# Tuning a minibinder against a putative Se/S carrier protein

The starting design is a helical minibinder of 85 residues, set against a putative Se/S carrier protein-like domain-containing protein from Syntrophomonadaceae. All structures and binding outcomes here are computed, not measured.

Target sequence: MDKSLFRTNDYCLFTFGSTSHALKAEAHLKRIGANFITIPTLREISASCGLSIKMYCDNREAYYCSIKENNILVDGVYHVTKRGNKLELQKIEGK

Starting design: GKTVEDVVDEELDRLEKAGPNPSEPVHQWFFAMALLYPDEFGNMSDKTVEREVRKEARIKGVPATKELIESVIRFRRRVRRALNQ

Here is the predicted structure of the unmutated complex.
Amino acid sequence: MDKSLFRTNDYCLFTFGSTSHALKAEAHLKRIGANFITIPTLREISASCGLSIKMYCDNREAYYCSIKENNILVDGVYHVTKRGNKLELQKIEGK
Amino acid sequence: GKTVEDVVDEELDRLEKAGPNPSEPVHQWFFAMALLYPDEFGNMSDKTVEREVRKEARIKGVPATKELIESVIRFRRRVRRALNQ
Repeated sequence: MDKSLFRTNDYCLFTFGSTSHALKAEAHLKRIGANFITIPTLREISASCGLSIKMYCDNREAYYCSIKENNILVDGVYHVTKRGNKLELQKIEGK
Repeated sequence: GKTVEDVVDEELDRLEKAGPNPSEPVHQWFFAMALLYPDEFGNMSDKTVEREVRKEARIKGVPATKELIESVIRFRRRVRRALNQ
């Protein structure tokens, strides 16, 4: 388990429109040995599914493409930073 | 004293030493919850924790055993103690 990924305050997040797609993404990323964790969807994000995938942003593009190639729908992609009590969200449009 | 981050690190080490466990995704979910919302999670009642464990176990397709529920309750109590220091 990657303790640093659990603790990082600077990361990327995939959100999903359904639990079915979130679980498919989780299973796929586990199968390919991706470095990720599944976390509760941040309350600041308006999403239908309460499961989100957290990863280091360096891996964002590769994981997104792999998921999409396997017909798994990602609803949103976010860059998340937390500075003290302030949470910063940047939605990444397109890819 | 121990921080919530220290408690989570210790729990992650415990799971790693215990070896593969089908309940691991449920444990990781609550570790993430404790780091994201430590006050909310640490203040949950045992009854609320049990309800949430059963919900997450159902989603992940794993049994909500007595052992799993009690383990997450103990973890919550550790988080609460860390917050009080």

Binder helix 1 lies along target M1, K3, F6 and R7. Helix 2 also meets target M1 and F6, and crosses the target strand from T38 to P40. The following loop and helix 3 reach target R43, while helix 4 sits beside target L23 and E26.

Each candidate carries one substitution and is compared with the current lead, the best design so far. Residues belong to the binder unless marked as the target's.

## 1. A32->I

For binding, is A32->I an improvement or a regression over the starting design?

Result: A predicted regression. In helix 2, A32 rests against target I39. Isoleucine also reaches target F6, I37 and P40, but L36 loses its contact with target P40. The branched side chain may crowd a spot that alanine already fits.

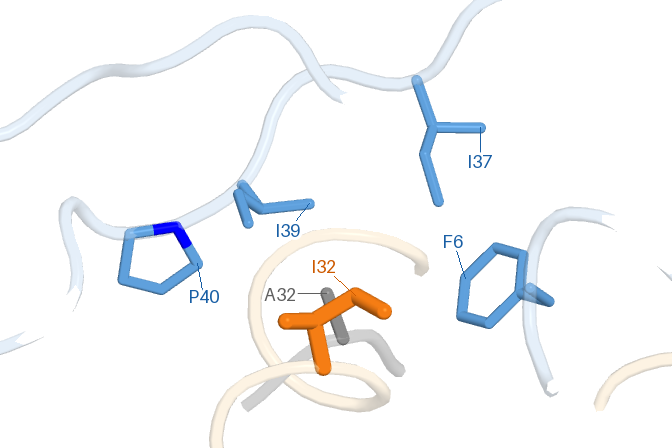
A32->I beside target F6, I37, I39 and P40, with the old side chain gray, the new one orange and target residues blue. Dashes in these pictures mark polar contacts in a single prediction; the description keeps to bonds found in a majority of the models.

## 2. E5->K

How does E5->K change affinity for the target?

Result: It is predicted to lower it. E5 in helix 1 lies against target R7, whereas lysine only grazes target R7 and N9. A positive charge is probably unwelcome so near the arginine.

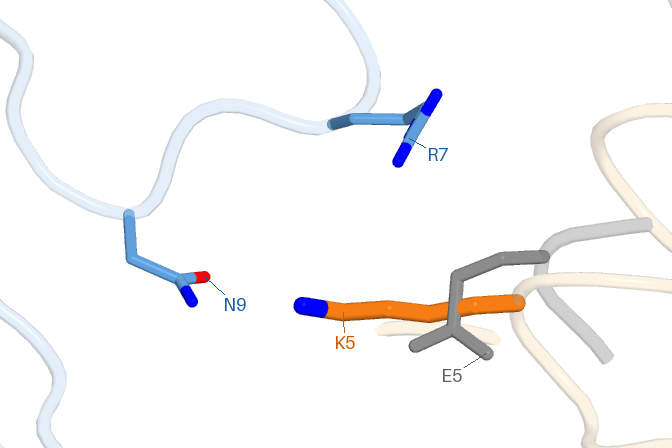
E5->K with target R7 and N9.

## 3. E40->R

Does E40->R sacrifice binding strength?

Result: Yes, predicted strength falls. E40 in helix 3 forms a salt bridge with target R43. Arginine replaces that pairing with neighboring positive charges, which likely repel.

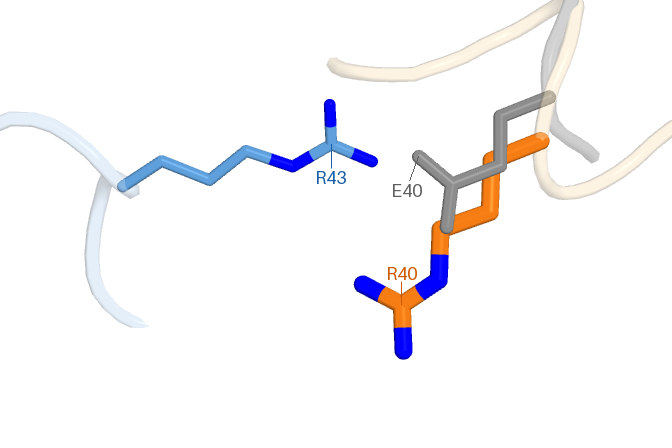
E40->R with target R43.

## 4. F31->N

Is F31->N an upgrade over the current lead for binding?

Result: No, it is a large predicted downgrade. F31 in helix 2 presses against target F6, which the small, polar asparagine hardly reaches. L15 and E24 also lose target M1, and L36 loses target L42, suggesting that the aromatic pair steadies the wider interface.

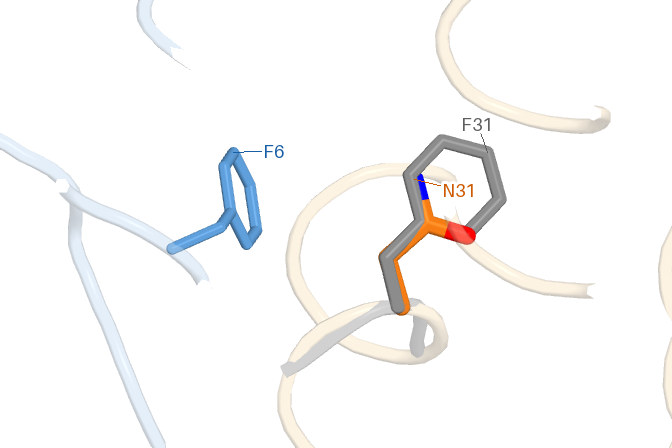
F31->N with target F6.

## 5. L12->D

Does L12->D bring an improvement or a regression in binding?

Result: A large computed regression. L12 in helix 1 nestles among target M1, K3 and F6. The aspartate candidate cannot be placed reliably, so its contacts are unknown. Burying a charge in this largely nonpolar patch is probably costly.

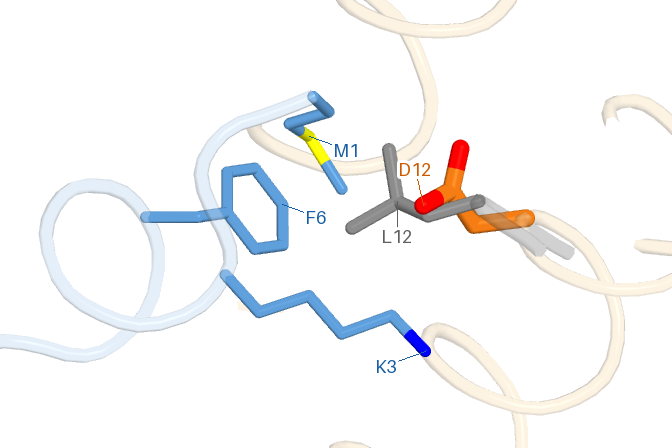
L12->D with target M1, K3 and F6.

## 6. W29->Y

What does W29->Y do to affinity?

Result: Predicted affinity is about unchanged, and the lead keeps W29. This helix 2 tryptophan covers target T38, I39, P40 and L51. Tyrosine retains all but target T38, so a smaller aromatic ring seems sufficient.

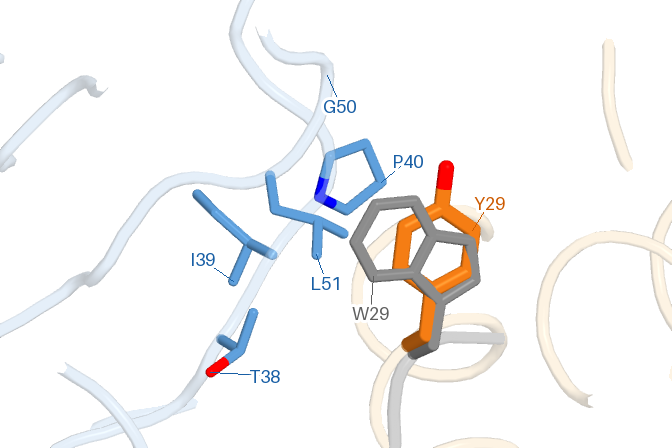
W29->Y with target T38, I39, P40, G50 and L51.

## 7. Q28->S

Does Q28->S cost binding strength?

Result: No, predicted strength improves, and this candidate becomes the current lead. Q28 in helix 2 leans on target M1 and F6, while serine only brushes these and target I37 and T38. Elsewhere, K60 gains packing against target E26. The contacts do not clearly explain the gain, though a smaller residue may let the helix settle better.

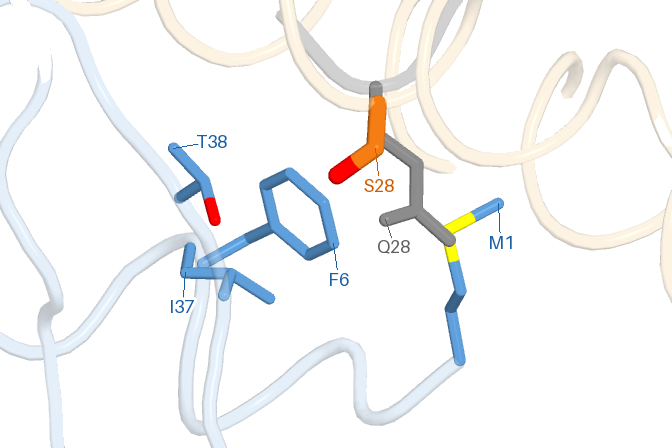
Q28->S with target M1, F6, I37 and T38.

## 8. K60->R

For binding, is K60->R an upgrade?

Result: Yes, it is a predicted upgrade, and R60 joins S28 in the lead. K60 in helix 4 both lies against target E26 and forms a salt bridge with it. Arginine keeps only the bridge. Its broad guanidinium group may pair better with the carboxylate, but no added contact accounts for the gain.

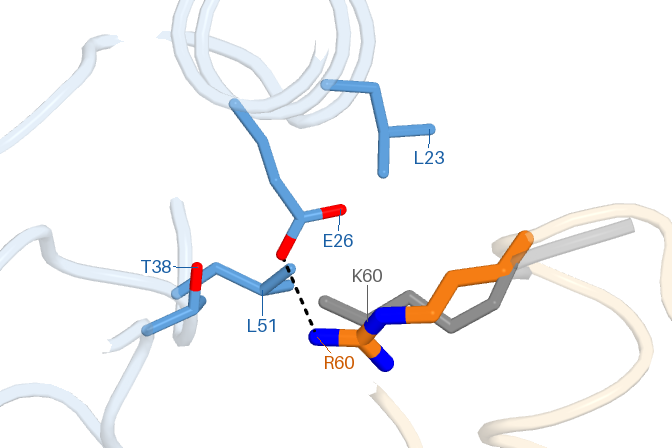
K60->R with target L23, E26, T38 and L51.

## 9. R60->N

In binding terms, is R60->N an improvement or a regression?

Result: A large predicted regression. Short, neutral asparagine scarcely reaches target E26, and the salt bridge disappears. S28 gains a hydrogen bond to the backbone of target T38, but the lead's bridge from D6 to target R7 goes, as do the contacts of W29 with target T38 and L36 with target I39. Losing the helix 4 anchor may shift the whole binder.

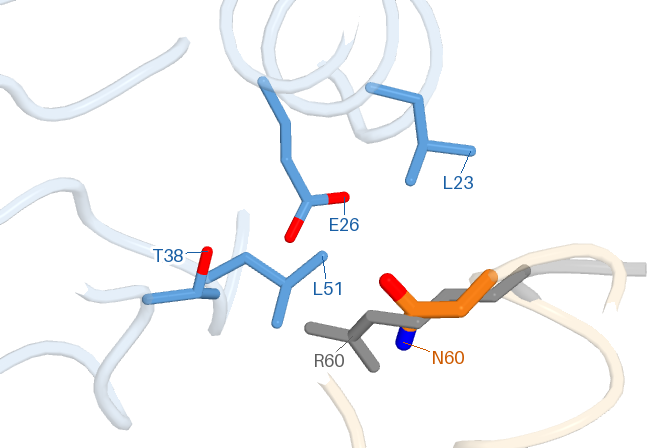
R60->N with target L23, E26, T38 and L51.

## 10. L36->K

How does affinity respond to L36->K?

Result: It is predicted to drop sharply. L36 in helix 2 sits against target I39, P40 and L42. With lysine, no dependable arrangement of the complex emerges. This hydrophobic surface probably offers little to compensate for a buried charge.

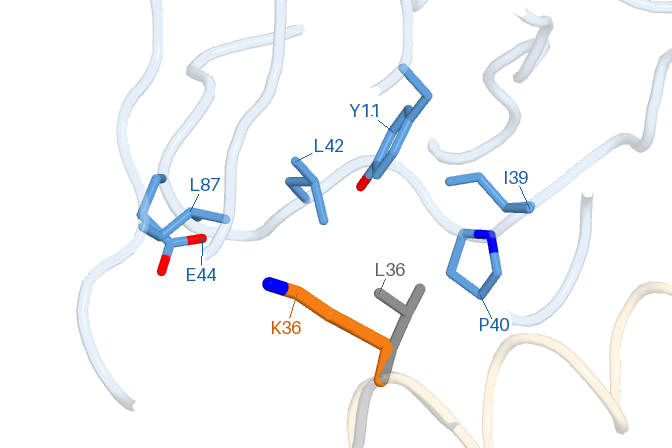
L36->K laid onto the earlier design's pose, with target Y11, I39, P40, L42, E44 and L87.

## 11. I59->Q

Does I59->Q give up binding strength?

Result: No, predicted strength is preserved, though the lead keeps I59. Both side chains touch target L23 from helix 4. With glutamine, R60 gains packing against target L23 and E26, while D6 loses its bridge to target R7. The position appears to tolerate a polar residue.

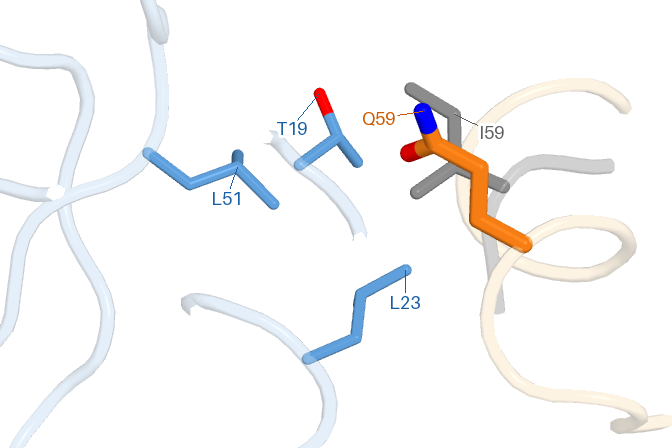
I59->Q with target T19, L23 and L51.

## 12. D6->N

Is D6->N a binding upgrade over the current lead?

Result: No, it is a predicted sideways move, and D6 stays. Asparagine trades this helix 1 residue's salt bridge with target R7 for a glancing contact. The bridge seems dispensable, perhaps because D9 also pairs with that arginine.

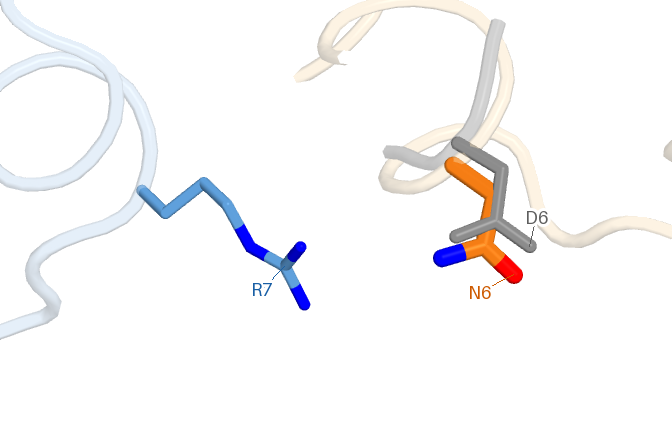
D6->N with target R7.

## 13. D9->I

Is D9->I an improvement or a regression for binding?

Result: A large modelled regression. D9 in helix 1 touches target K3 and forms a salt bridge with target R7. Isoleucine touches both but cannot pair with a charge. D6 also loses its bridge to target R7, and a new one from E5 apparently fails to compensate.

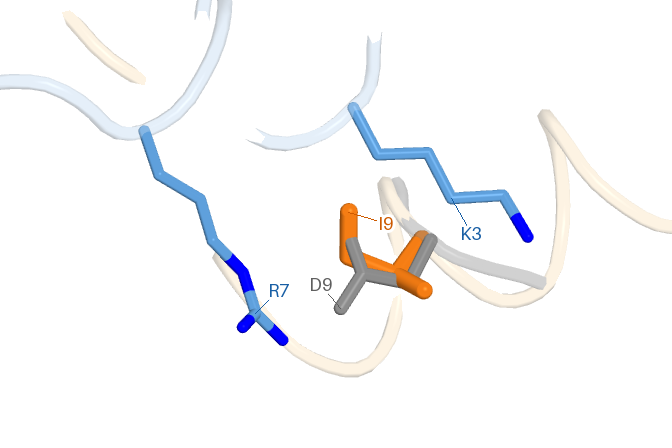
D9->I with target K3 and R7.

## 14. S28->F

How does S28->F alter affinity for the target?

Result: It is expected to lower it. Phenylalanine restores close contact with target M1 and F6, but E24 loses target M1, W29 loses target T38 and L36 loses target I39. Since serine outperforms both glutamine and phenylalanine, bulk here probably hinders the fit.

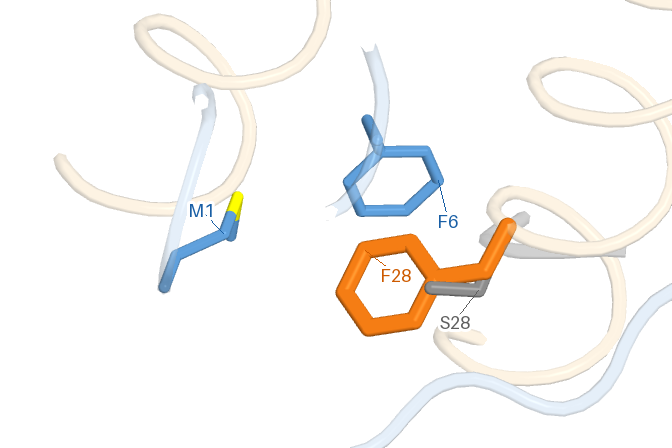
S28->F with target M1 and F6.

## 15. R60->Y

Is binding strength sacrificed by R60->Y?

Result: No, computed strength holds about level, and R60 stays. Tyrosine replaces the salt bridge with a hydrogen bond to target E26 and lies against target L23 and E26. Given the asparagine result, a neutral residue seems workable here if it is long enough to engage this target helix.

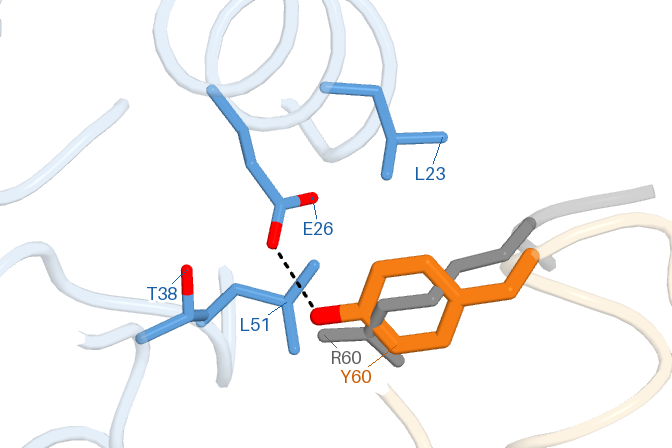
R60->Y with target L23, E26, T38 and L51.

## 16. D9->V

Does D9->V upgrade the current lead's binding?

Result: No, it is a large predicted downgrade. Valine loses the salt bridge and only skims target K3 and R7. Target R7 also loses its packing with E5 and its bridge with D6. As with isoleucine, a branched hydrophobic residue seems a poor replacement for an acid facing this basic patch.

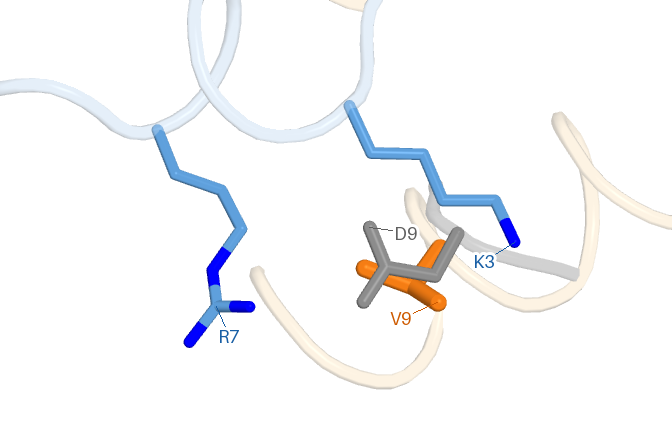
D9->V with target K3 and R7.

## 17. M33->Y

For binding, is M33->Y an improvement or a regression over the current lead?

Result: A predicted improvement, and Y33 is carried forward. M33 in helix 2 rests on target P40. Tyrosine keeps that contact and adds a hydrogen bond to target R43. The gain plausibly comes from combining a ring that covers proline with a hydroxyl that reaches arginine.

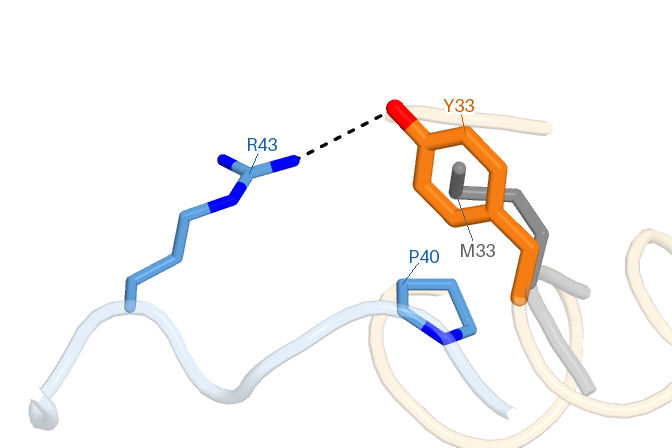
M33->Y with target P40 and R43.

## 18. E5->P

What effect does E5->P have on affinity?

Result: Predicted affinity stays about the same, and the lead keeps E5. Both residues lie against target R7 and make a backbone hydrogen bond with it. An acid thus appears unnecessary here, and the earlier loss with lysine more likely reflects the added positive charge or weakened contact.

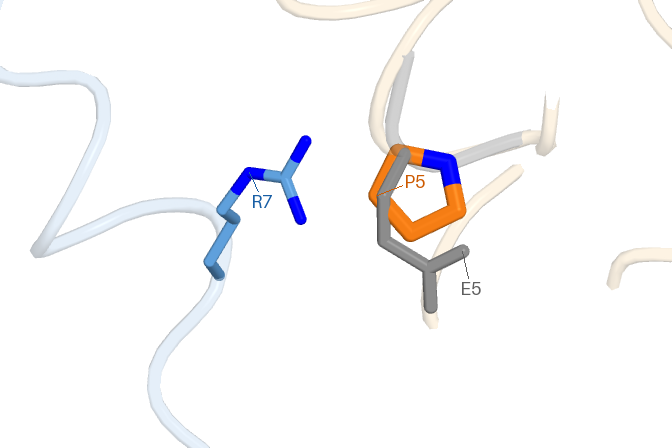
E5->P with target R7.

## The final design

The best design carries Q28->S + K60->R + M33->Y. It is predicted to bind far better than the starting design, and its interface is modelled with confidence.

Final sequence: GKTVEDVVDEELDRLEKAGPNPSEPVHSWFFAYALLYPDEFGNMSDKTVEREVRKEARIRGVPATKELIESVIRFRRRVRRALNQ

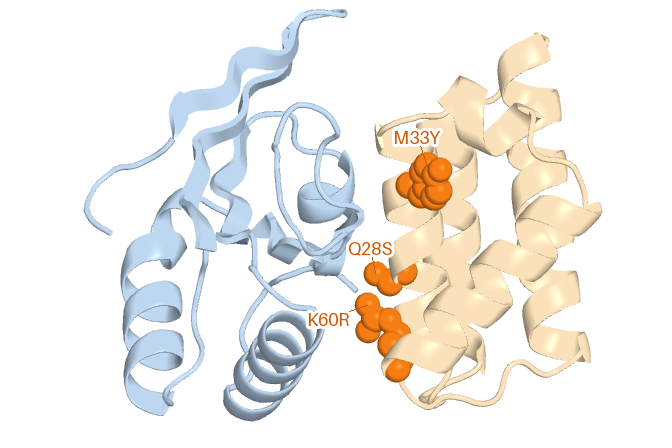
The final complex, with the target pale blue, the binder pale orange and side chains that differ from the start as orange spheres.

## What this target wants from a binder

The predictions favor a hydrophobic center: L12 and F31 against target F6, and L36 against target I39, P40 and L42. Nearby, they prefer small residues, serine at 28 and alanine at 32. Position 29 accepts tryptophan or tyrosine, and position 33 benefits from a tyrosine spanning target P40 and R43.

Around that center, they favor acids facing the target's arginines, with D9 at target R7 and E40 at target R43. Position 60 does best with a long side chain that bonds to target E26, either arginine or tyrosine. Positions 5, 6 and 59 are more forgiving, accepting proline, asparagine and glutamine respectively.

The predictions argue against polar or charged replacements at 12, 31 and 36, positive charges at 5 and 40, branched hydrophobic residues at 9, a short side chain at 60, and extra bulk at 28 or 32, even where that bulk touches more of the target.